# An antibody Fv against an ArsR family regulator

## The starting design

The starting design was an antibody Fv modelled against an ArsR family transcriptional regulator from Alphaproteobacteria.

Target sequence: MKPTDLTELKTNANVMAARLKMMSHPERLLMLCRMDEGEVSVTELVALTGLSQSSVSQHLAMLREEGVVTIRGEAQTRYYSLKDNVVRQIIHALCDICENSCE

Starting Fv: VH: QVQLQQSGAELVRPGTSVKMSCKAAGYVSVTNVIGWIKQRPGHGLEWIGDINLDYGTTNYNEKFKVKATLTADTSSVTAYMQLSSLTSEDSAIYYCTRIRRGSLAYWGQGTLVTVSA VL: DIVMTQSPSSLAMSVGQKVTLSCKSSQSVYSDNQNVNLLAWYQQKPGQSPKMLVYFADYRHSGVPDRFIGSGSGTDFTLTISSVQAEDLADYFCQQSLGGRMTFGAGTKLELK

All structures and binding effects described here were computed, and none was measured. Numbering is sequential along each chain; H: and L: mark the heavy and light chains, and unprefixed residues belong to the target.

CDR-H1 lay against the helix carrying Cys33 and Arg34, CDR-H2 reached Glu44, and two CDR-H3 arginines paired with Asp36 and Glu37. CDR-L1 ran from Thr70 and Lys83 to Arg88, while light-chain aromatics covered Arg88, Gln89 and His92. Each round mutated the reference, meaning the best design so far.

## CDR-L1 and the heavy-chain loops

Round 1 introduced L:Q34R, at a glutamine whose backbone hydrogen-bonded to Arg88. The mutation was predicted to weaken binding greatly. No reliable pose emerged, possibly because a positive charge was unwelcome near Arg88 and Lys83.

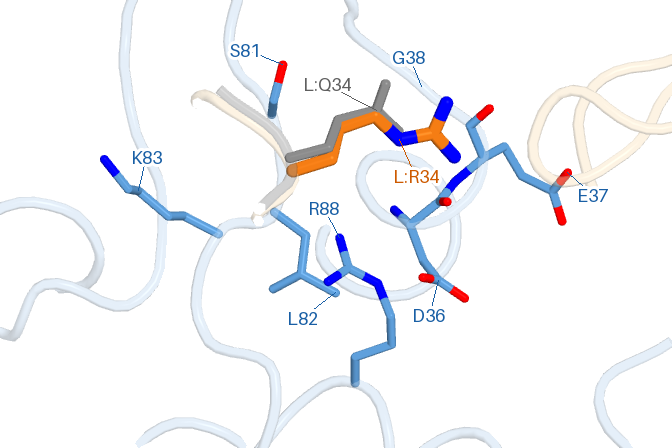
L:Q34R near Lys83 and Arg88, overlaid on the earlier pose, with the old side chain gray, the new one orange and target residues blue. The close-ups each come from a single predicted structure, whose polar contacts are dashed; the discussion ignores those that don't recur across predictions.

Round 2 combined H:S29M, H:V30L and L:Q34N. H:Ser29 had no steady contact, H:Val30 rested against Leu30, Cys33, Arg34 and Leu48, and L:Gln34 bonded to Arg88. The modelled interaction became much weaker. With the placement uncertain, no single mutation could be blamed.

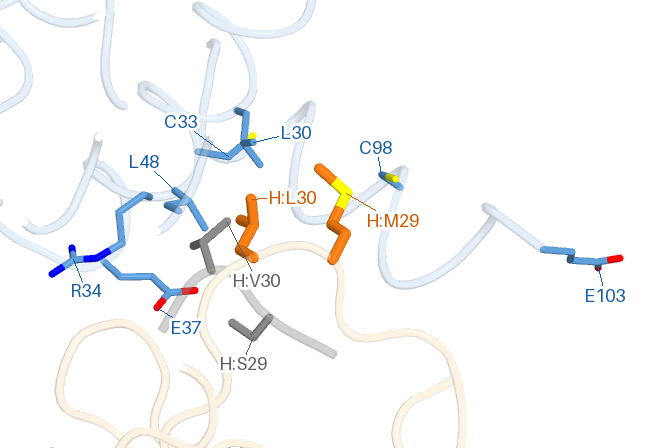
H:V30L and H:S29M near Leu30, Cys33, Arg34 and Leu48.

Round 3 made H:R100N, H:Y106I and L:Y55L, replacing a salt bridge to Glu37, a hydrogen bond to Glu103 and a ring hydrogen-bonded to His92, respectively. The set was predicted to destabilize the complex. The Fv bound differently, with H:Asn100 at Glu65 and Glu66, H:Ile106 grazing Glu65 and L:Leu55 disengaged. Losing several polar anchors together probably released the original pose.

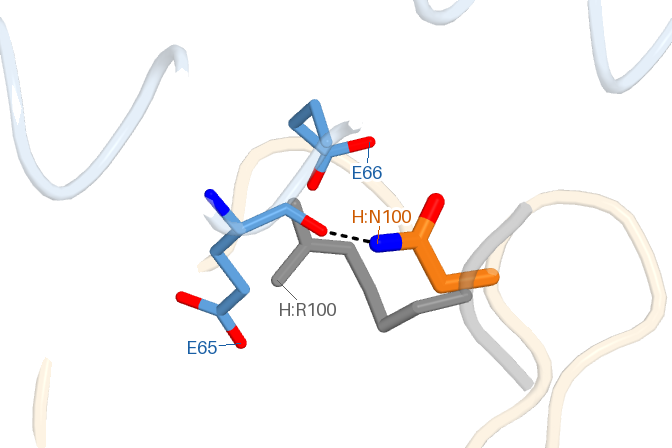
H:R100N with Glu65 and Glu66, the old binder overlaid on the new pose.

## The heavy chain around Glu37 and Glu44

Round 4 brought H:V28R, H:T31R and H:R100K. H:Val28 had no lasting contact, H:Thr31 touched Arg34 and Glu37, and H:Arg100 paired with Glu37. The combination was predicted to strengthen binding and became the reference. H:Lys100 kept the salt bridge, H:Arg28 found no steady partner, and H:Arg31 lay against Arg34 and Glu37. Extra positive charge may have suited this acidic patch despite the nearby Arg34, although individual contributions were unresolved.

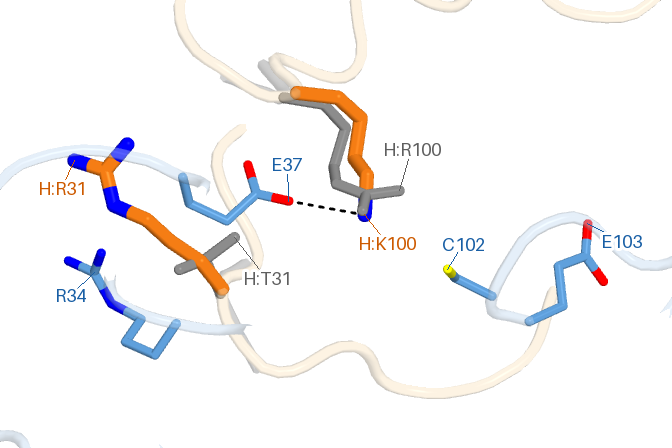
H:T31R and H:R100K near Arg34 and Glu37.

In round 5, H:Y55F removed the hydroxyl from the ring resting on Glu44. Predicted binding was essentially unchanged, and the reference stayed. The phenylalanine touched Glu44 and Ala47, suggesting that the hydroxyl was dispensable.

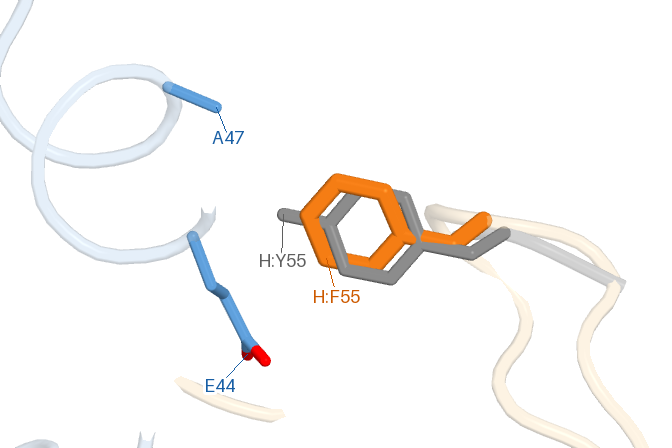
H:Y55F beside Glu44 and Ala47.

Round 6 joined H:Y55F with H:K100R and L:S31N, altering the Glu44 contact, the Glu37 salt bridge and a serine with no steady partner. The modelled interaction grew stronger, and all three were carried forward. H:Phe55 remained on Glu44, while H:Arg100 lay against Glu37 and paired with both it and Glu99. L:Asn31 stayed unengaged, but neighbouring L:Asp32 gained a backbone hydrogen bond to Lys83. Since H:Y55F alone had been neutral, arginine's broader charged group or a subtle CDR-L1 adjustment plausibly helped.

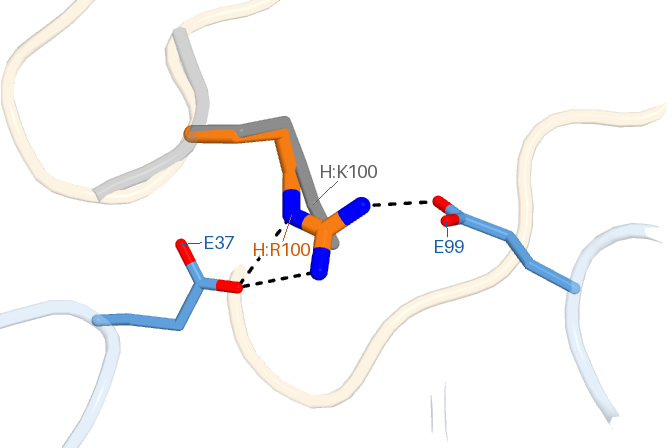
H:K100R with Glu37 and Glu99.

Round 7 tested H:R101H. The arginine touched Asp36, Glu37 and His92, forming a salt bridge to the first, a backbone hydrogen bond to the second and a hydrogen bond to the third. The mutation was predicted to destabilize the complex severely. Histidine touched the same residues and bonded to the Asp36 backbone, but lost the salt bridge and the His92 bond; CDR-L1 also lost bonds to Lys83 and Thr70. A shorter, mostly neutral side chain apparently could not link the two helices as well.

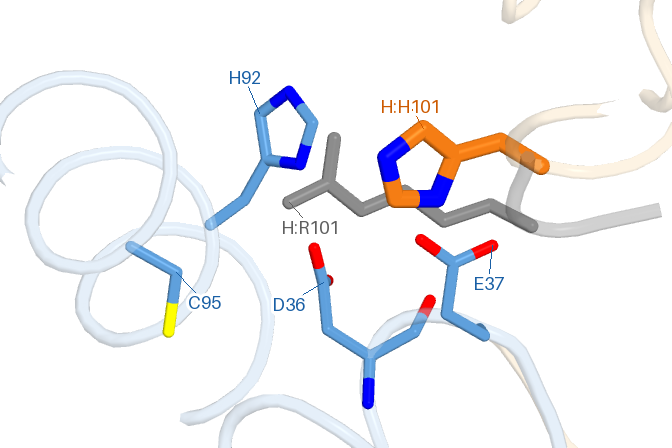
H:R101H among Asp36, Glu37 and His92.

Round 8 introduced H:G102Q at a glycine that only brushed Glu37. This was predicted to stabilize the complex and gave a new reference. The glutamine lightly touched Glu37 and Gly38, while L:Asn35 lost its hydrogen bond to the Lys83 backbone. These contacts did not explain the gain; replacing glycine may have steadied CDR-H3.

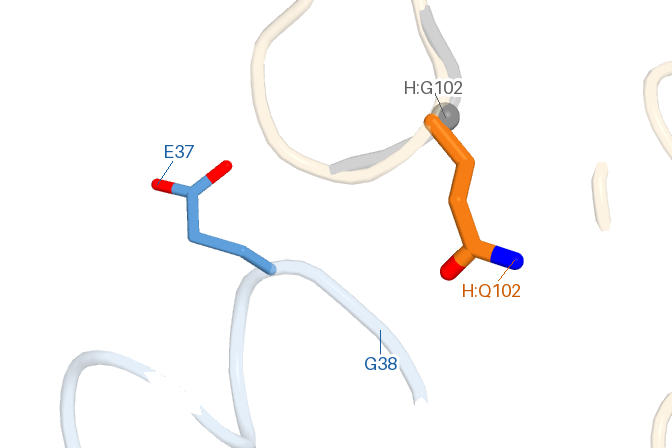
H:G102Q beside Glu37 and Gly38.

## CDR-L1 and the flanking contacts

Round 9 comprised H:F55Y, L:D32F and L:N33S. H:Phe55 rested on Glu44, L:Asp32 held Lys83 by a salt bridge and a backbone hydrogen bond, and the L:Asn33 backbone bonded to Thr70. The modelled interaction hardly changed, so none was kept. The Glu44 and Thr70 contacts survived, whereas L:Phe32 disengaged, suggesting that the Lys83 salt bridge contributed little.

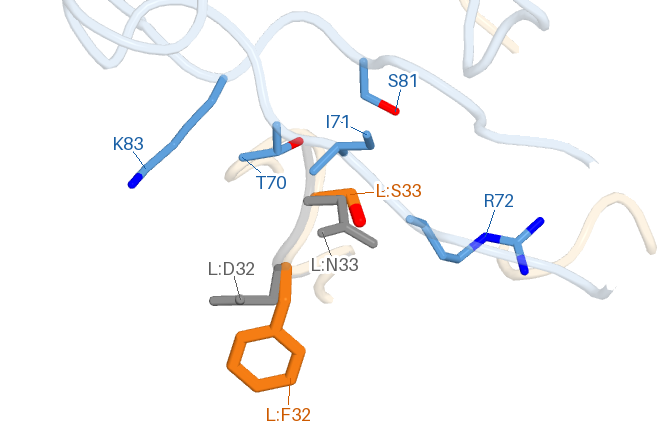
L:N33S and L:D32F near Thr70 and Lys83.

Round 10 applied H:V30W, L:Q34W and L:N35G to residues contacting, respectively, the Cys33/Arg34/Leu48 patch, Arg88 and Lys83. Binding was predicted to weaken sharply, and no dependable pose was found. Either tryptophan could have crowded its site, or glycine could have loosened the loop.

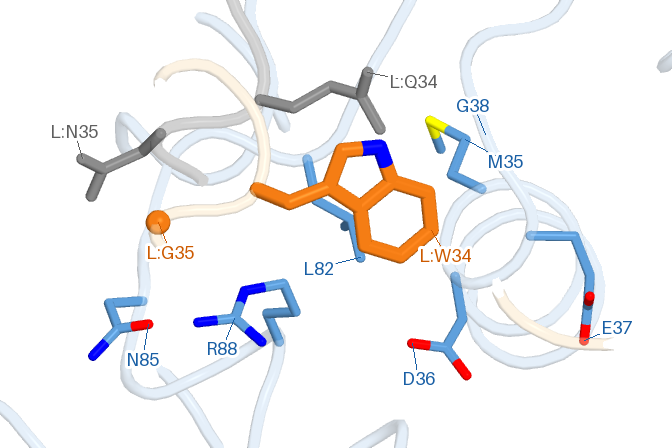
L:Q34W and L:N35G near Gly38, Leu82 and Arg88.

In round 11, H:F55S, L:D32E and L:F56W changed the ring on Glu44, the partner of Lys83 and a ring spanning Arg88 and His92. The modelled interaction was far weaker, and the pose shifted. H:Ser55 and L:Glu32 had no steady contacts, L:Trp56 retained only His92, and other CDR-L1 contacts with Thr70, Lys83 and Arg88 disappeared. Added CDR-H3 salt bridges to Asp96 and Glu99 did not compensate. Removing one ring and enlarging another may have spoiled the fit.

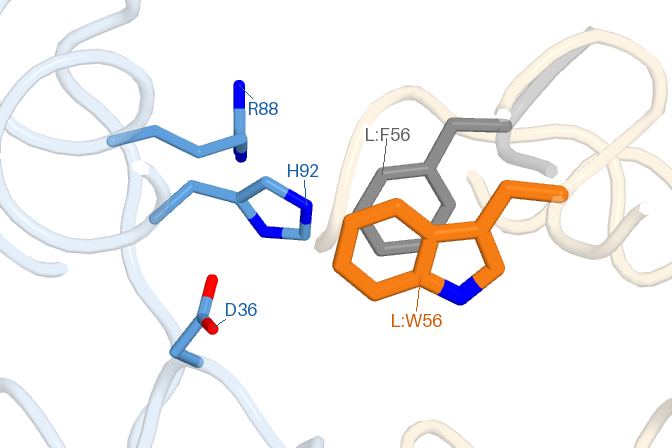
L:F56W near Asp36, Arg88 and His92.

Round 12 made H:V30A, H:I99G and L:V36T. H:Val30 contacted Cys33, Arg34 and Leu48, H:Ile99 skimmed Glu37, and L:Val36 lay against Arg88. Together they were predicted to weaken binding. H:Ala30 no longer reached Leu48, while H:Gly99 and L:Thr36 kept their predecessors' contacts. H:Gln102 settled against Glu37 and Gly38 as H:Arg100 lost its packing on Glu37. Reduced hydrophobic contact or a looser CDR-H3 could account for the decline.

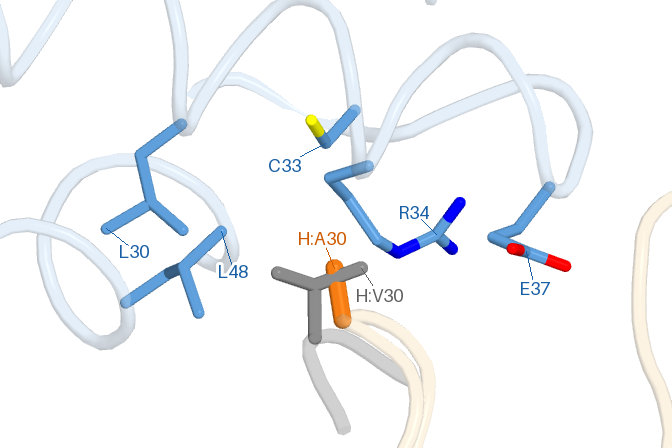
H:V30A near Cys33, Arg34 and Leu48.

Round 13 introduced L:Q34L alone, at the residue whose backbone bonded to Arg88. It was predicted to destabilize the complex greatly. That bond persisted, but L:Asp32 released Lys83 and L:Asn33 switched from Thr70 to Ser81, while CDR-H3 added salt bridges to Asp96 and Glu99. Because arginine had also fared poorly here, glutamine's neutral, polar side chain may have helped position the loop.

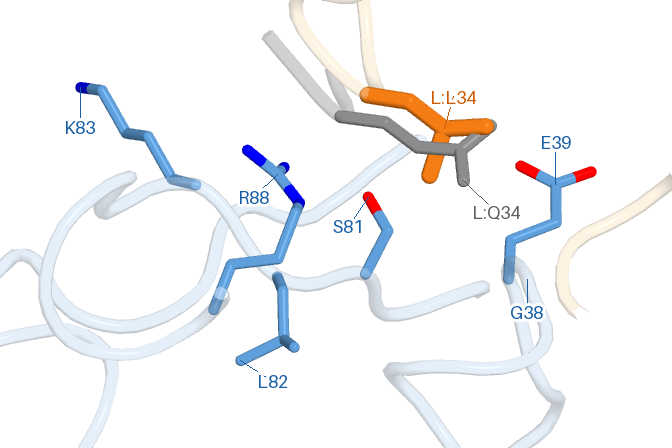
L:Q34L near Gly38, Leu82, Lys83 and Arg88.

## The light chain along Lys83 to Glu99

Round 14 combined L:D32S, L:Y59F and L:S62N. L:Asp32 paired with Lys83, L:Tyr59 covered Arg88 and His92, and L:Ser62 lacked a steady contact. Predicted binding stayed about level, and the reference was retained. L:Ser32 grazed Lys83, L:Phe59 covered Arg88, Gln89 and His92, and L:Asn62 touched Asp96 and hydrogen-bonded to Glu99. These changes may have been minor or mutually offsetting.

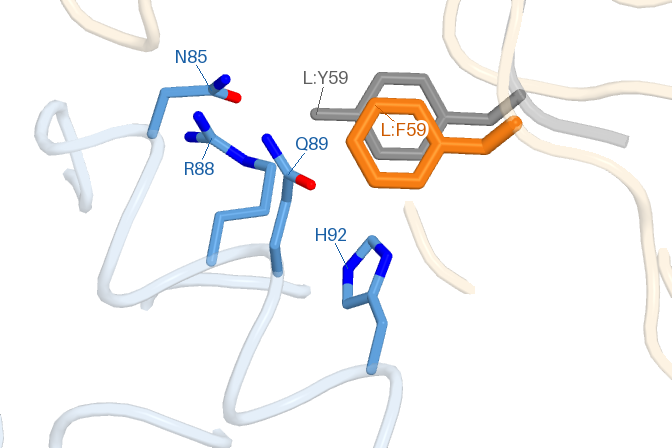
L:Y59F against Arg88, Gln89 and His92.

Round 15 tested L:V36P at the valine resting on Arg88. The modelled interaction weakened substantially. Proline still touched Arg88, but the CDR-L1 bonds to Lys83 and Thr70 vanished as CDR-H3 again gained salt bridges to Asp96 and Glu99. Proline's constrained backbone probably distorted the loop.

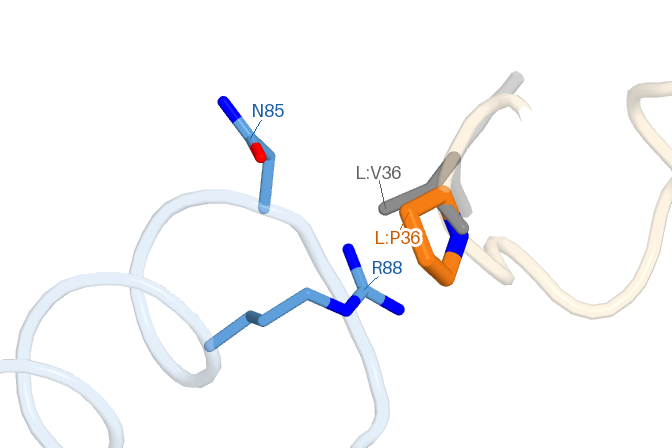
L:V36P near Asn85 and Arg88.

In round 16, L:D32E lengthened the acid paired with Lys83. It was predicted to leave binding much the same and was not adopted. Glutamate made only glancing contact with Lys83, again implying a dispensable salt bridge and pointing to the aromatic mutations as the likelier problem in round 11.

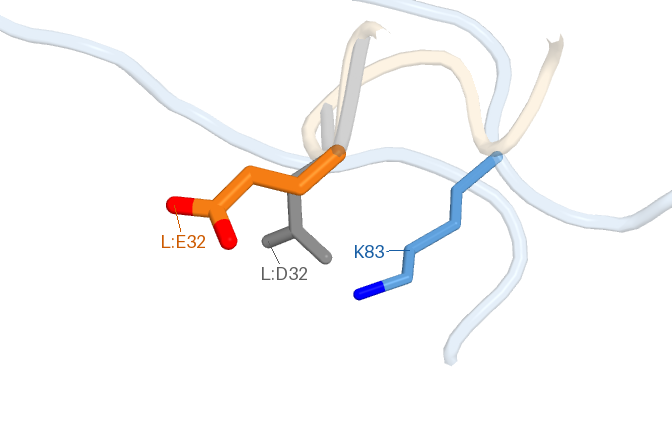
L:D32E beside Lys83.

Round 17 placed L:S62K at a serine without a regular target partner. The predicted stability of the complex was little altered, and the reference stood. Lysine only brushed Asp96 and Glu99, perhaps remaining too exposed and mobile to pair with them.

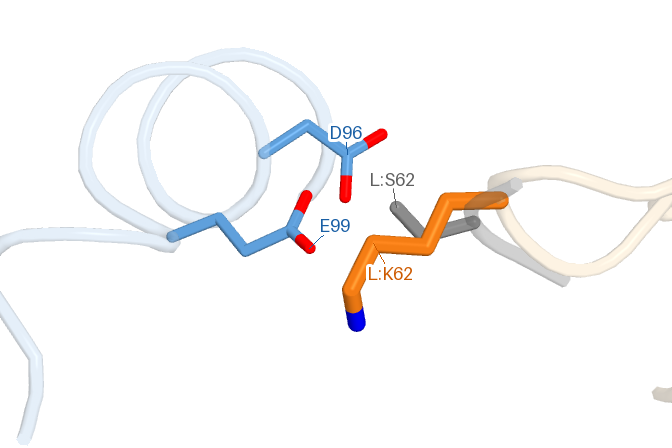
L:S62K near Asp96 and Glu99.

## The final design

The best design came from round 8 and carried H:V28R, H:T31R, H:Y55F, H:G102Q and L:S31N. It was predicted to bind far more strongly than the start, with a confidently modelled interface.

Final Fv: VH: QVQLQQSGAELVRPGTSVKMSCKAAGYRSVRNVIGWIKQRPGHGLEWIGDINLDFGTTNYNEKFKVKATLTADTSSVTAYMQLSSLTSEDSAIYYCTRIRRQSLAYWGQGTLVTVSA VL: DIVMTQSPSSLAMSVGQKVTLSCKSSQSVYNDNQNVNLLAWYQQKPGQSPKMLVYFADYRHSGVPDRFIGSGSGTDFTLTISSVQAEDLADYFCQQSLGGRMTFGAGTKLELK

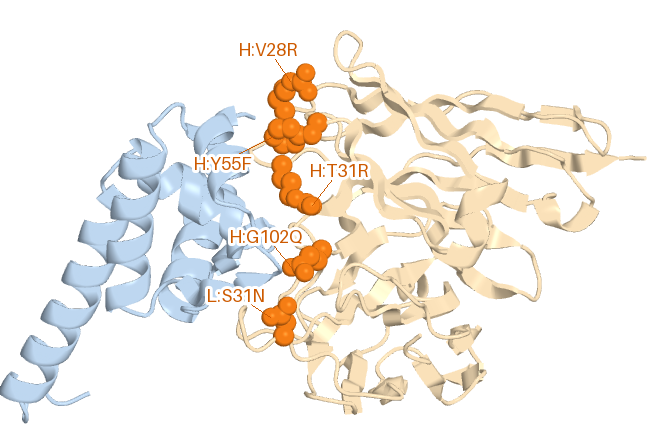
The final complex, with the target pale blue, the binder pale orange and side chains differing from the start as orange spheres.

## What the target wants from a binder

The predictions favored positive charge facing Asp36 and Glu37, above all H:Arg101, which also reached His92, supported by H:Arg100. They preferred glutamine to glycine at H:102. Less certainly, because the evidence came from combined mutations, they favored H:Arg28 and H:Arg31, a compact hydrophobe at H:30 reaching Leu48, and either aromatic tested at H:55 against Glu44.

On the light chain, the favored arrangement covered Arg88 and His92 with L:Tyr55, L:Phe56 and a ring at L:59, and preserved CDR-L1 with L:Gln34 and L:Val36. Positions L:32 and L:62 were tolerant. The predictions argued against histidine at H:101, arginine or leucine at L:34, proline at L:36, and extra salt bridges to Asp96 and Glu99 gained at the expense of the CDR-L1 contacts.